Mutations in a minibinder against bacterial small ribosomal subunit protein bS6

Target, bS6: MQNSSYEVVFIVKPDAAEETLKGILQKVRDTIGGLKGEVAGADEWGKRQFAYLIRNYQDGYYFLVTFSGAPSVPKEVERTLRLNENVLRYQTVRIIREKSAAATRESQEVKSV

Starting binder: GSYSEFDILFEIAERAAKRGLERAARRALLLILLFLEDKEDAEDIQDEFNEAENKEERKKVLEEAIKKLPAEDEAFKEFFKKFVEKLFQ

Here is the predicted structure of the unmutated complex.
């Protein structure tokens, strides 16, 4: 019933094909939209080196998706990411302060990678 | 990898800081929690951050979260310590 704003960051294996990267991001968008959430922004931060090994990888592709919706939306997004063998890590935070998604006019499309 | 390449993660956090302290602090929280090994710790820290009533309390939550990062690489912890200090100065 109540909608909140969220940010999810996830890391994808460095050897994933570009088509796989696009597919994961699209699946996240579709999951959000299918549960009547709204994507506020999606940033592709590119491949970055880790400070330590994650599943024996030294780097990975970073993504940030900002979205809003019912509490079931982040749960389904995390399930989607958890089930994908190419996703190394993910983390969601909920925004509960007044300034949460209010200034989300600066979408990733304007300042994209 | 070279730890000097943390500059990219620092740049991402700096861009968030231009939009305000709370957004930058939340971005720092997200990145710190991303690297925690214990999911229950991540939930507890997020709850504490969301319950904080002022910037001093939020800073303390971030500092405690940094201590729980894997001890494998002190440079990684030092990166976040420097960022949090700069953010709240």
């Amino acid at each position: 019933m109540q909608n909140s704003s969220y940010e999810v960051v996830f890391i994808v294996k460095p050897d994933a094909a570009e088509e796989t990267l696009k597919g994961i991001l699209q699946k996240v968008r579709d999951t959000i939209g299918g549960l009547k959430g709204e994507v506020a922004g999606a940033d592709e931060w590119g491949k970055r080196q880790f400070a330590y090994l994650i599943r024996n990888y030294q780097d990975g592709y970073y993504f940030l998706v900002t979205f809003s919706g019912a509490p079931s939306v982040p749960k389904e997004v995390e399930r989607t990411l958890r089930l994908n063998e190419n996703v190394l890590r993910y983390q969601t935070v909920r925004i509960i302060r007044e300034k949460s998604a209010a200034a989300t006019r600066e979408s990733q499309e304007v300042k994209s990678v | 990898g070279s730890y000097s390449e943390f500059d990219i993660l620092f740049e991402i956090a700096e861009r968030a800081a231009k939009r305000g302290l709370e957004r930058a602090a939340r971005r720092a929280l997200l990145l710190i929690l991303l690297f925690l090994e214990d999911k229950e710790d991540a939930e507890d820290i997020q709850d504490e951050f969301n319950e904080a009533e002022n910037k001093e309390e939020r800073k303390k939550v971030l500092e405690e979260a940094i201590k729980k990062l894997p001890a494998e690489d002190e440079a990684f912890k030092e990166f976040f310590k420097k960022f949090v200090e700069k953010l709240f100065q």

All structures and changes in binding reported here were predicted by calculation, and none was measured.

1. The binder mutations Arg27 to Val, Leu30 to Val and Leu33 to Glu ranked worse than the starting design, which remained the parent sequence. In the binder's second helix, Arg27 had formed a salt bridge with target Glu7, Leu30 had covered target Val9, Gln91 and Val93, and Leu33 had rested against target Gln91. The candidate could not be placed reliably; losing a charge pair and nonpolar coverage of the target's strands was a plausible cause.

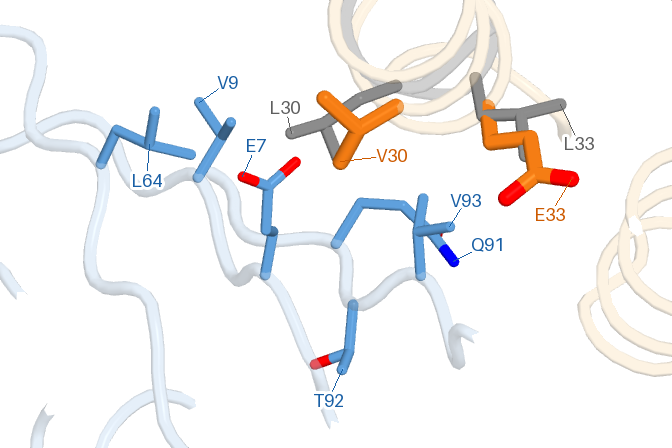
Binder Leu30 to Val and Leu33 to Glu, old side chains in gray and new in orange, with target Val9, Gln91 and Val93 in blue. Only one of the repeated predictions is pictured each time, with dashes for its possible hydrogen bonds; the text follows the consensus of the predictions, so the two can differ.

2. Arg19 to Gln, Leu36 to Met and Asp73 to Asn together ranked better and were carried forward. In a binder loop, Asp73 had only grazed target Ala51, whereas neutral Asn73 lay against target Tyr52. Binder Glu5 also gained a hydrogen bond to target Tyr62. These gains may have outweighed the lost backbone hydrogen bond from binder position 36 to target Arg89. Binder Gln19 made no lasting contact.

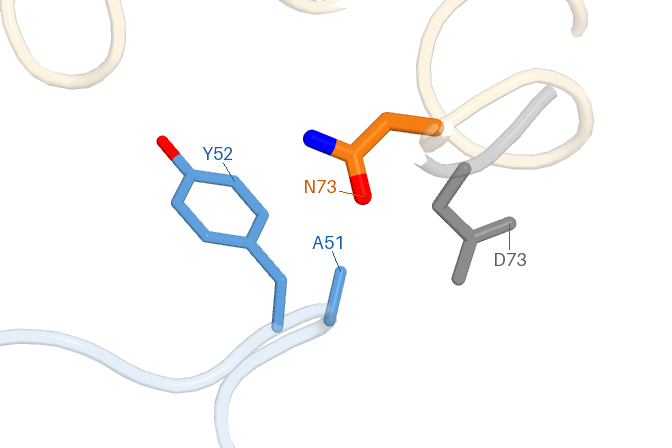
Binder Asp73 to Asn, with target Ala51 and Tyr52.

3. The calculation disfavored Glu11 to Asn with Leu31 to Trp, and neither was kept. The larger binder Trp31 reached target Trp45 and Tyr62, but the salt bridge between binder Glu11 and target Arg48 disappeared, as did the contact of binder Leu29 with target Val93. The added aromatic packing apparently did not compensate.

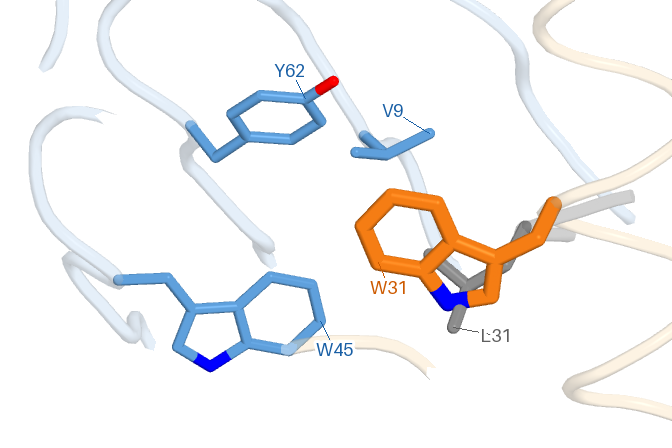
Binder Leu31 to Trp, with target Val9, Trp45 and Tyr62.

4. A candidate carrying Ile8 to Glu, Arg26 to Tyr and Leu34 to Arg ranked far worse and was discarded. Binder Ile8 had contacted target Trp45, Arg48 and Tyr62, binder Arg26 had lain along target Val93 and Ile95, and binder Leu34 had nestled among target Val9, Ile11 and Arg89 through Gln91. No dependable complex emerged, but putting charges at two largely nonpolar contacts was probably costly.

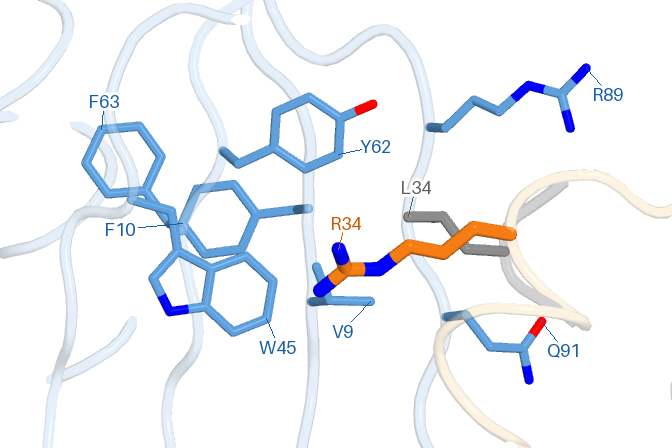
Binder Leu34 to Arg, overlaid on the parent's pose, with target Val9, Tyr62, Arg89 and Gln91.

5. Ile8 to Gly with Leu30 to Ile ranked about level with the parent sequence, which was retained. Binder Ile30 added target Glu7 and Val8 to its neighbors while leaving Thr92. Binder Gly8 gave up side-chain packing but formed a backbone hydrogen bond to target Arg48. The binder shifted, and its Glu5 lost hydrogen bonds to target Gln49, Ala51 and Tyr62, so gains and losses may have canceled.

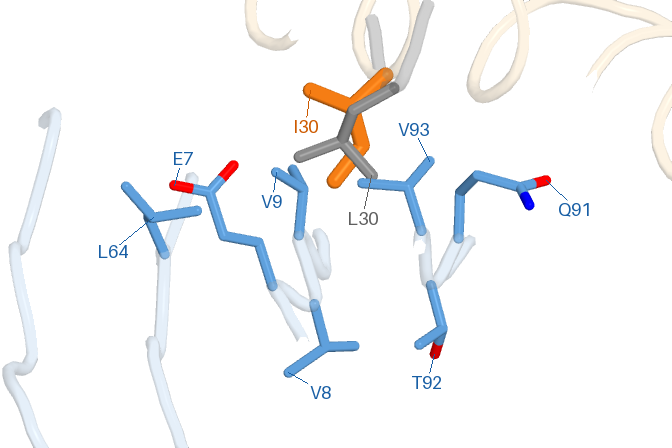
Binder Leu30 to Ile, with target Glu7, Val8, Val9, Gln91 and Val93.

6. Glu11 to Lys, Leu29 to Tyr and Asn50 to Arg were strongly disfavored as a set and were dropped. Binder Lys11 put a positive charge beside target Arg48, where there had been a salt bridge, and binder Arg50 put another near target Arg94. Repulsion was a likely contributor, along with hydrogen bonds lost by binder Glu5 and Gln46. Binder Tyr29 preserved the contact with target Val93.

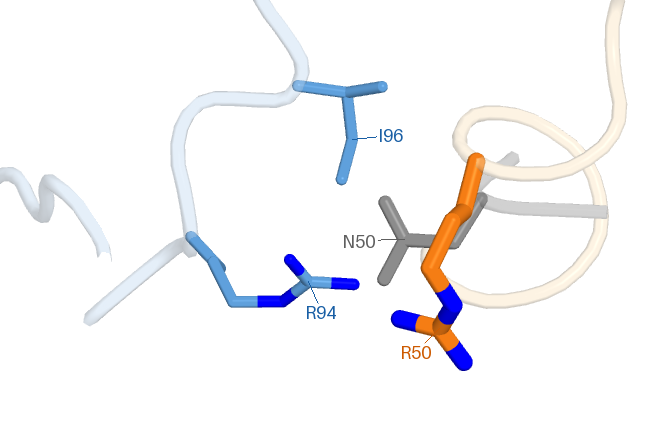
Binder Asn50 to Arg, with target Arg94 and Ile96.

7. Lys39 to Gln and Asn73 to Phe left the ranking essentially unchanged and were not adopted. Binder position 39 stayed at the fringe of the interface near target Gln91, and binder Phe73 met target Tyr52 as asparagine had. New contacts elsewhere, including a salt bridge from binder Arg23 to target Glu7, brought no evident net benefit.

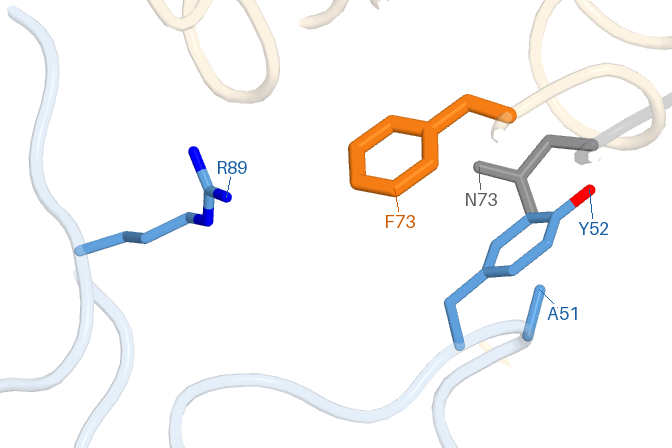
Binder Asn73 to Phe, with target Ala51, Tyr52 and Arg89.

8. With Arg26 to Leu, Arg27 to Asp and Leu31 to Ala, the candidate ranked far worse, and the parent sequence stood. The candidate's placement was uncertain, leaving only the former contacts as a guide. Binder Asp27 reversed the charge that had paired with target Glu7, plausibly turning attraction into repulsion. The other mutations shortened side chains that had rested on target Val93 and Ile95 or brushed target Trp45.

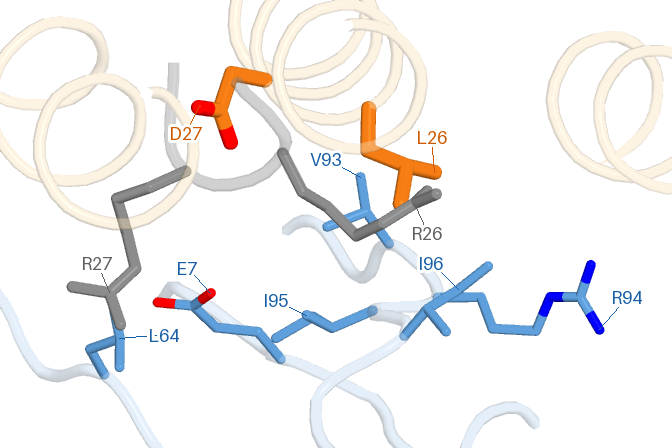
Binder Arg26 to Leu and Arg27 to Asp, with target Glu7, Val93 and Ile95.

9. The pair Lys55 to Asp and Lys86 to His ranked worse and was set aside. Neither position, in the binder's fourth and fifth helices respectively, touched the target consistently before or after mutation. Binder Leu29 lost its contact with target Val93, but the contacts offered no direct explanation.

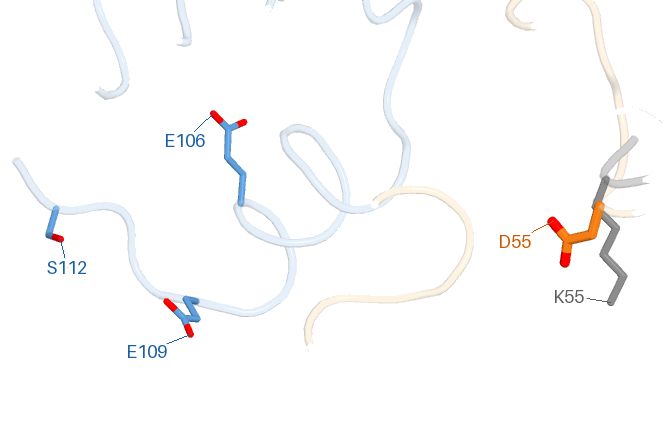
Binder Lys55 to Asp, with target Glu106, Glu109 and Ser112.

10. Arg27 to Tyr, Phe35 to Tyr and Asn50 to Pro were heavily disfavored by the calculation and were not kept. Binder Tyr27 replaced the salt bridge to target Glu7 with a hydrogen bond, and binder Tyr35 hydrogen-bonded to target Tyr62. Binder Pro50 scarcely reached target Ile96, and binder Gln46 lost its bond to the backbone of target Arg94. The missing charge pair, or strain from proline in the third helix, may have been responsible.

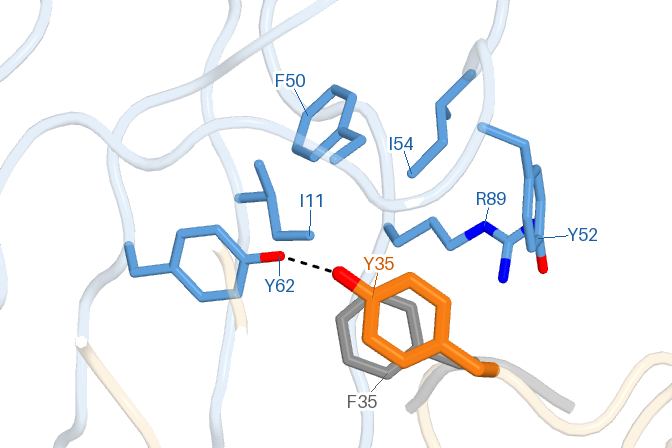
Binder Phe35 to Tyr, with target Tyr52, Ile54 and Tyr62.

11. Combining Leu30 to Ile with Gln46 to Lys gave a candidate that ranked better and became the parent sequence. Branched binder Ile30 again spanned target Glu7, Val8, Val9, Gln91 and Val93. Binder Lys46 kept a hydrogen bond to the backbone of target Thr92 and exchanged the one to target Arg94 for one to Gln91. Because Ile30 had also appeared with a different partner in candidate 5, without net gain, neither mutation could be credited alone.

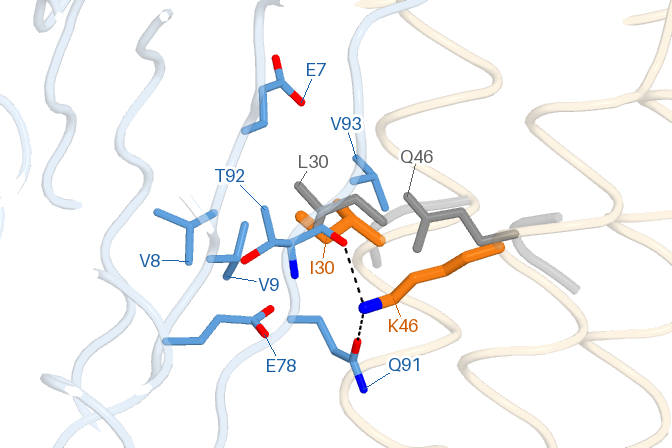
Binder Leu30 to Ile and Gln46 to Lys, with target Val9, Gln91, Thr92 and Val93.

12. Ile8 to Thr with Leu34 to Met ranked worse, leaving the parent sequence in place. Binder Met34 preserved the leucine's contacts and added target Ile11, while the smaller, polar binder Thr8 held target Arg48 but lost Trp45, and the binder shifted. Since candidate 5 had tolerated glycine at position 8, that lost packing was not a sufficient explanation.

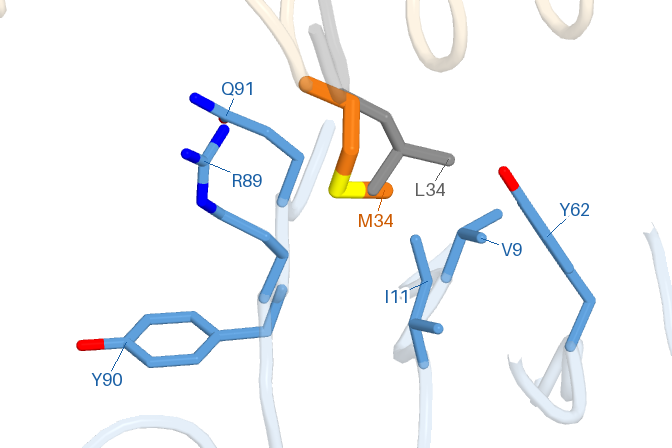
Binder Leu34 to Met, with target Val9, Ile11, Arg89 and Gln91.

13. Glu22 to Gln and Ala52 to Val were neither favored nor disfavored, and were not carried forward. Binder Glu22 had only skimmed target Ile96, Arg97 and Glu98, and neither new side chain made a persistent contact, consistent with peripheral roles for both positions.

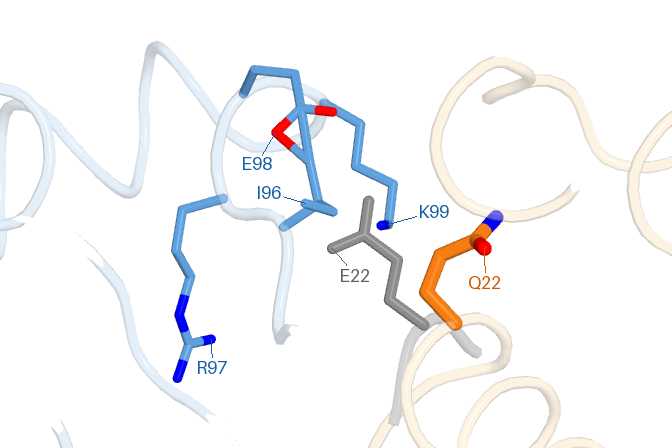
Binder Glu22 to Gln, with target Ile96, Arg97 and Glu98.

14. The loop mutations Glu72 to Lys and Asn73 to Ala ranked far better and entered the parent sequence. Binder Lys72 lay against target Tyr52, which the glutamate had not engaged, and binder Ala73 maintained contact with the same residue. Binder Phe35 gained packing against target Phe50 and Ala51, while binder Glu5 lost its contacts there. A long lysine beside a small alanine may have fitted this aromatic target loop more closely, although their effects were not separated.

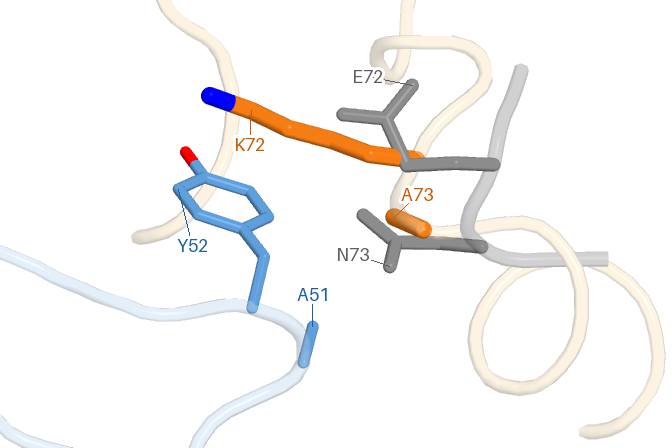
Binder Glu72 to Lys and Asn73 to Ala, with target Ala51 and Tyr52.

15. Phe6 to Tyr, Leu9 to Ile and Arg15 to Lys, all in the binder's first helix, were favored by the calculation and retained. None of the original residues had held a stable contact. Binder Tyr6 now lay against target Phe50 and Ala51 and hydrogen-bonded to the latter's backbone, presumably through its new hydroxyl, while binder Ile9 met target Arg48 and Tyr62. This wider interface probably accounted for the gain; binder Lys15 remained unengaged.

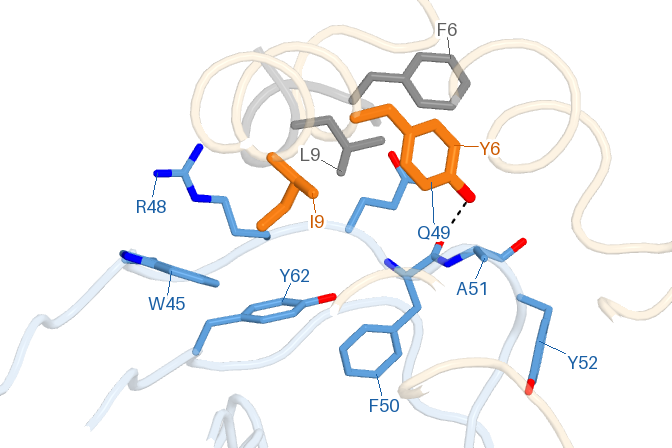
Binder Phe6 to Tyr and Leu9 to Ile, with target Arg48, Phe50, Ala51 and Tyr62.

16. Ala17 to Lys, Asn54 to Thr and Lys55 to Asp ranked worse and were dropped. None of these positions contacted the target steadily before or after, yet the binder moved: its Ile9 left target Arg48 and Tyr62, and its Leu34 reached Tyr62. The effect was presumably indirect. Candidate 9 shared Lys55 to Asp, which cast suspicion on that mutation without isolating it.

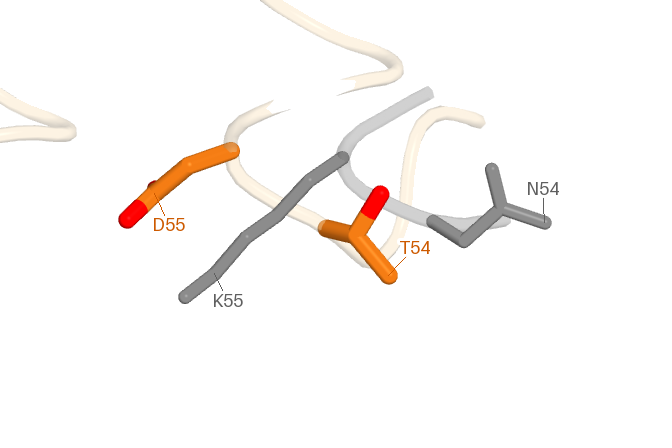
Binder Asn54 to Thr and Lys55 to Asp, with no target residue near enough to be drawn.

The best design was candidate 15, which accumulated the mutations of candidates 2, 11, 14 and 15. It ranked far better than the starting design, and its interface was predicted with confidence.

Final binder: GSYSEYDIIFEIAEKAAKQGLERAARRALILILLFMEDKEDAEDIKDEFNEAENKEERKKVLEEAIKKLPAKAEAFKEFFKKFVEKLFQ

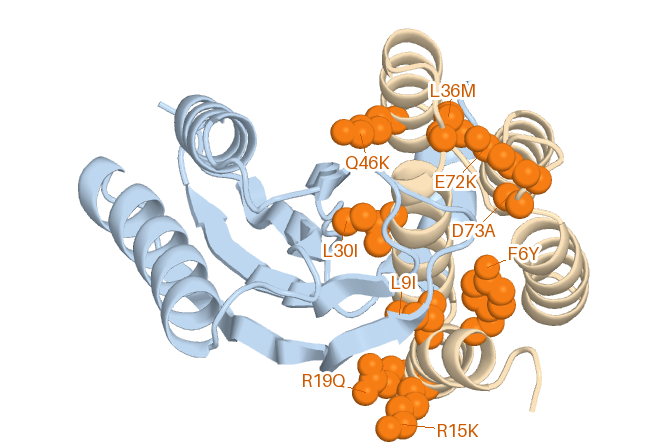
The whole final complex, with the target in pale blue, the binder in pale orange and side chains differing from the start as orange spheres.

Across the target's strands, the predictions favored aliphatic side chains at binder positions 29, 30, 33 and 34, covering target Val9, Ile11, Gln91 and Val93. Beside them, binder Arg26 and Arg27 paired with target Glu7, and binder Lys46 supplied hydrogen bonds to target Gln91 and Thr92. At the target loop from Phe50 to Ile54, the predictions favored aromatic binder residues (Tyr6, Phe35 and Phe76), with binder Lys72 and a small Ala73 against target Tyr52. Isoleucines at binder positions 8, 9 and 12 covered target Trp45, Arg48 and Tyr62.

Since mutations were always combined, the features to avoid were inferred from groups. The predictions disfavored candidates that removed binder Arg27, placed charges at binder positions 8, 33 or 34, brought positive side chains near target Arg48 or Arg94, or introduced proline at binder position 50 or aspartate at position 55.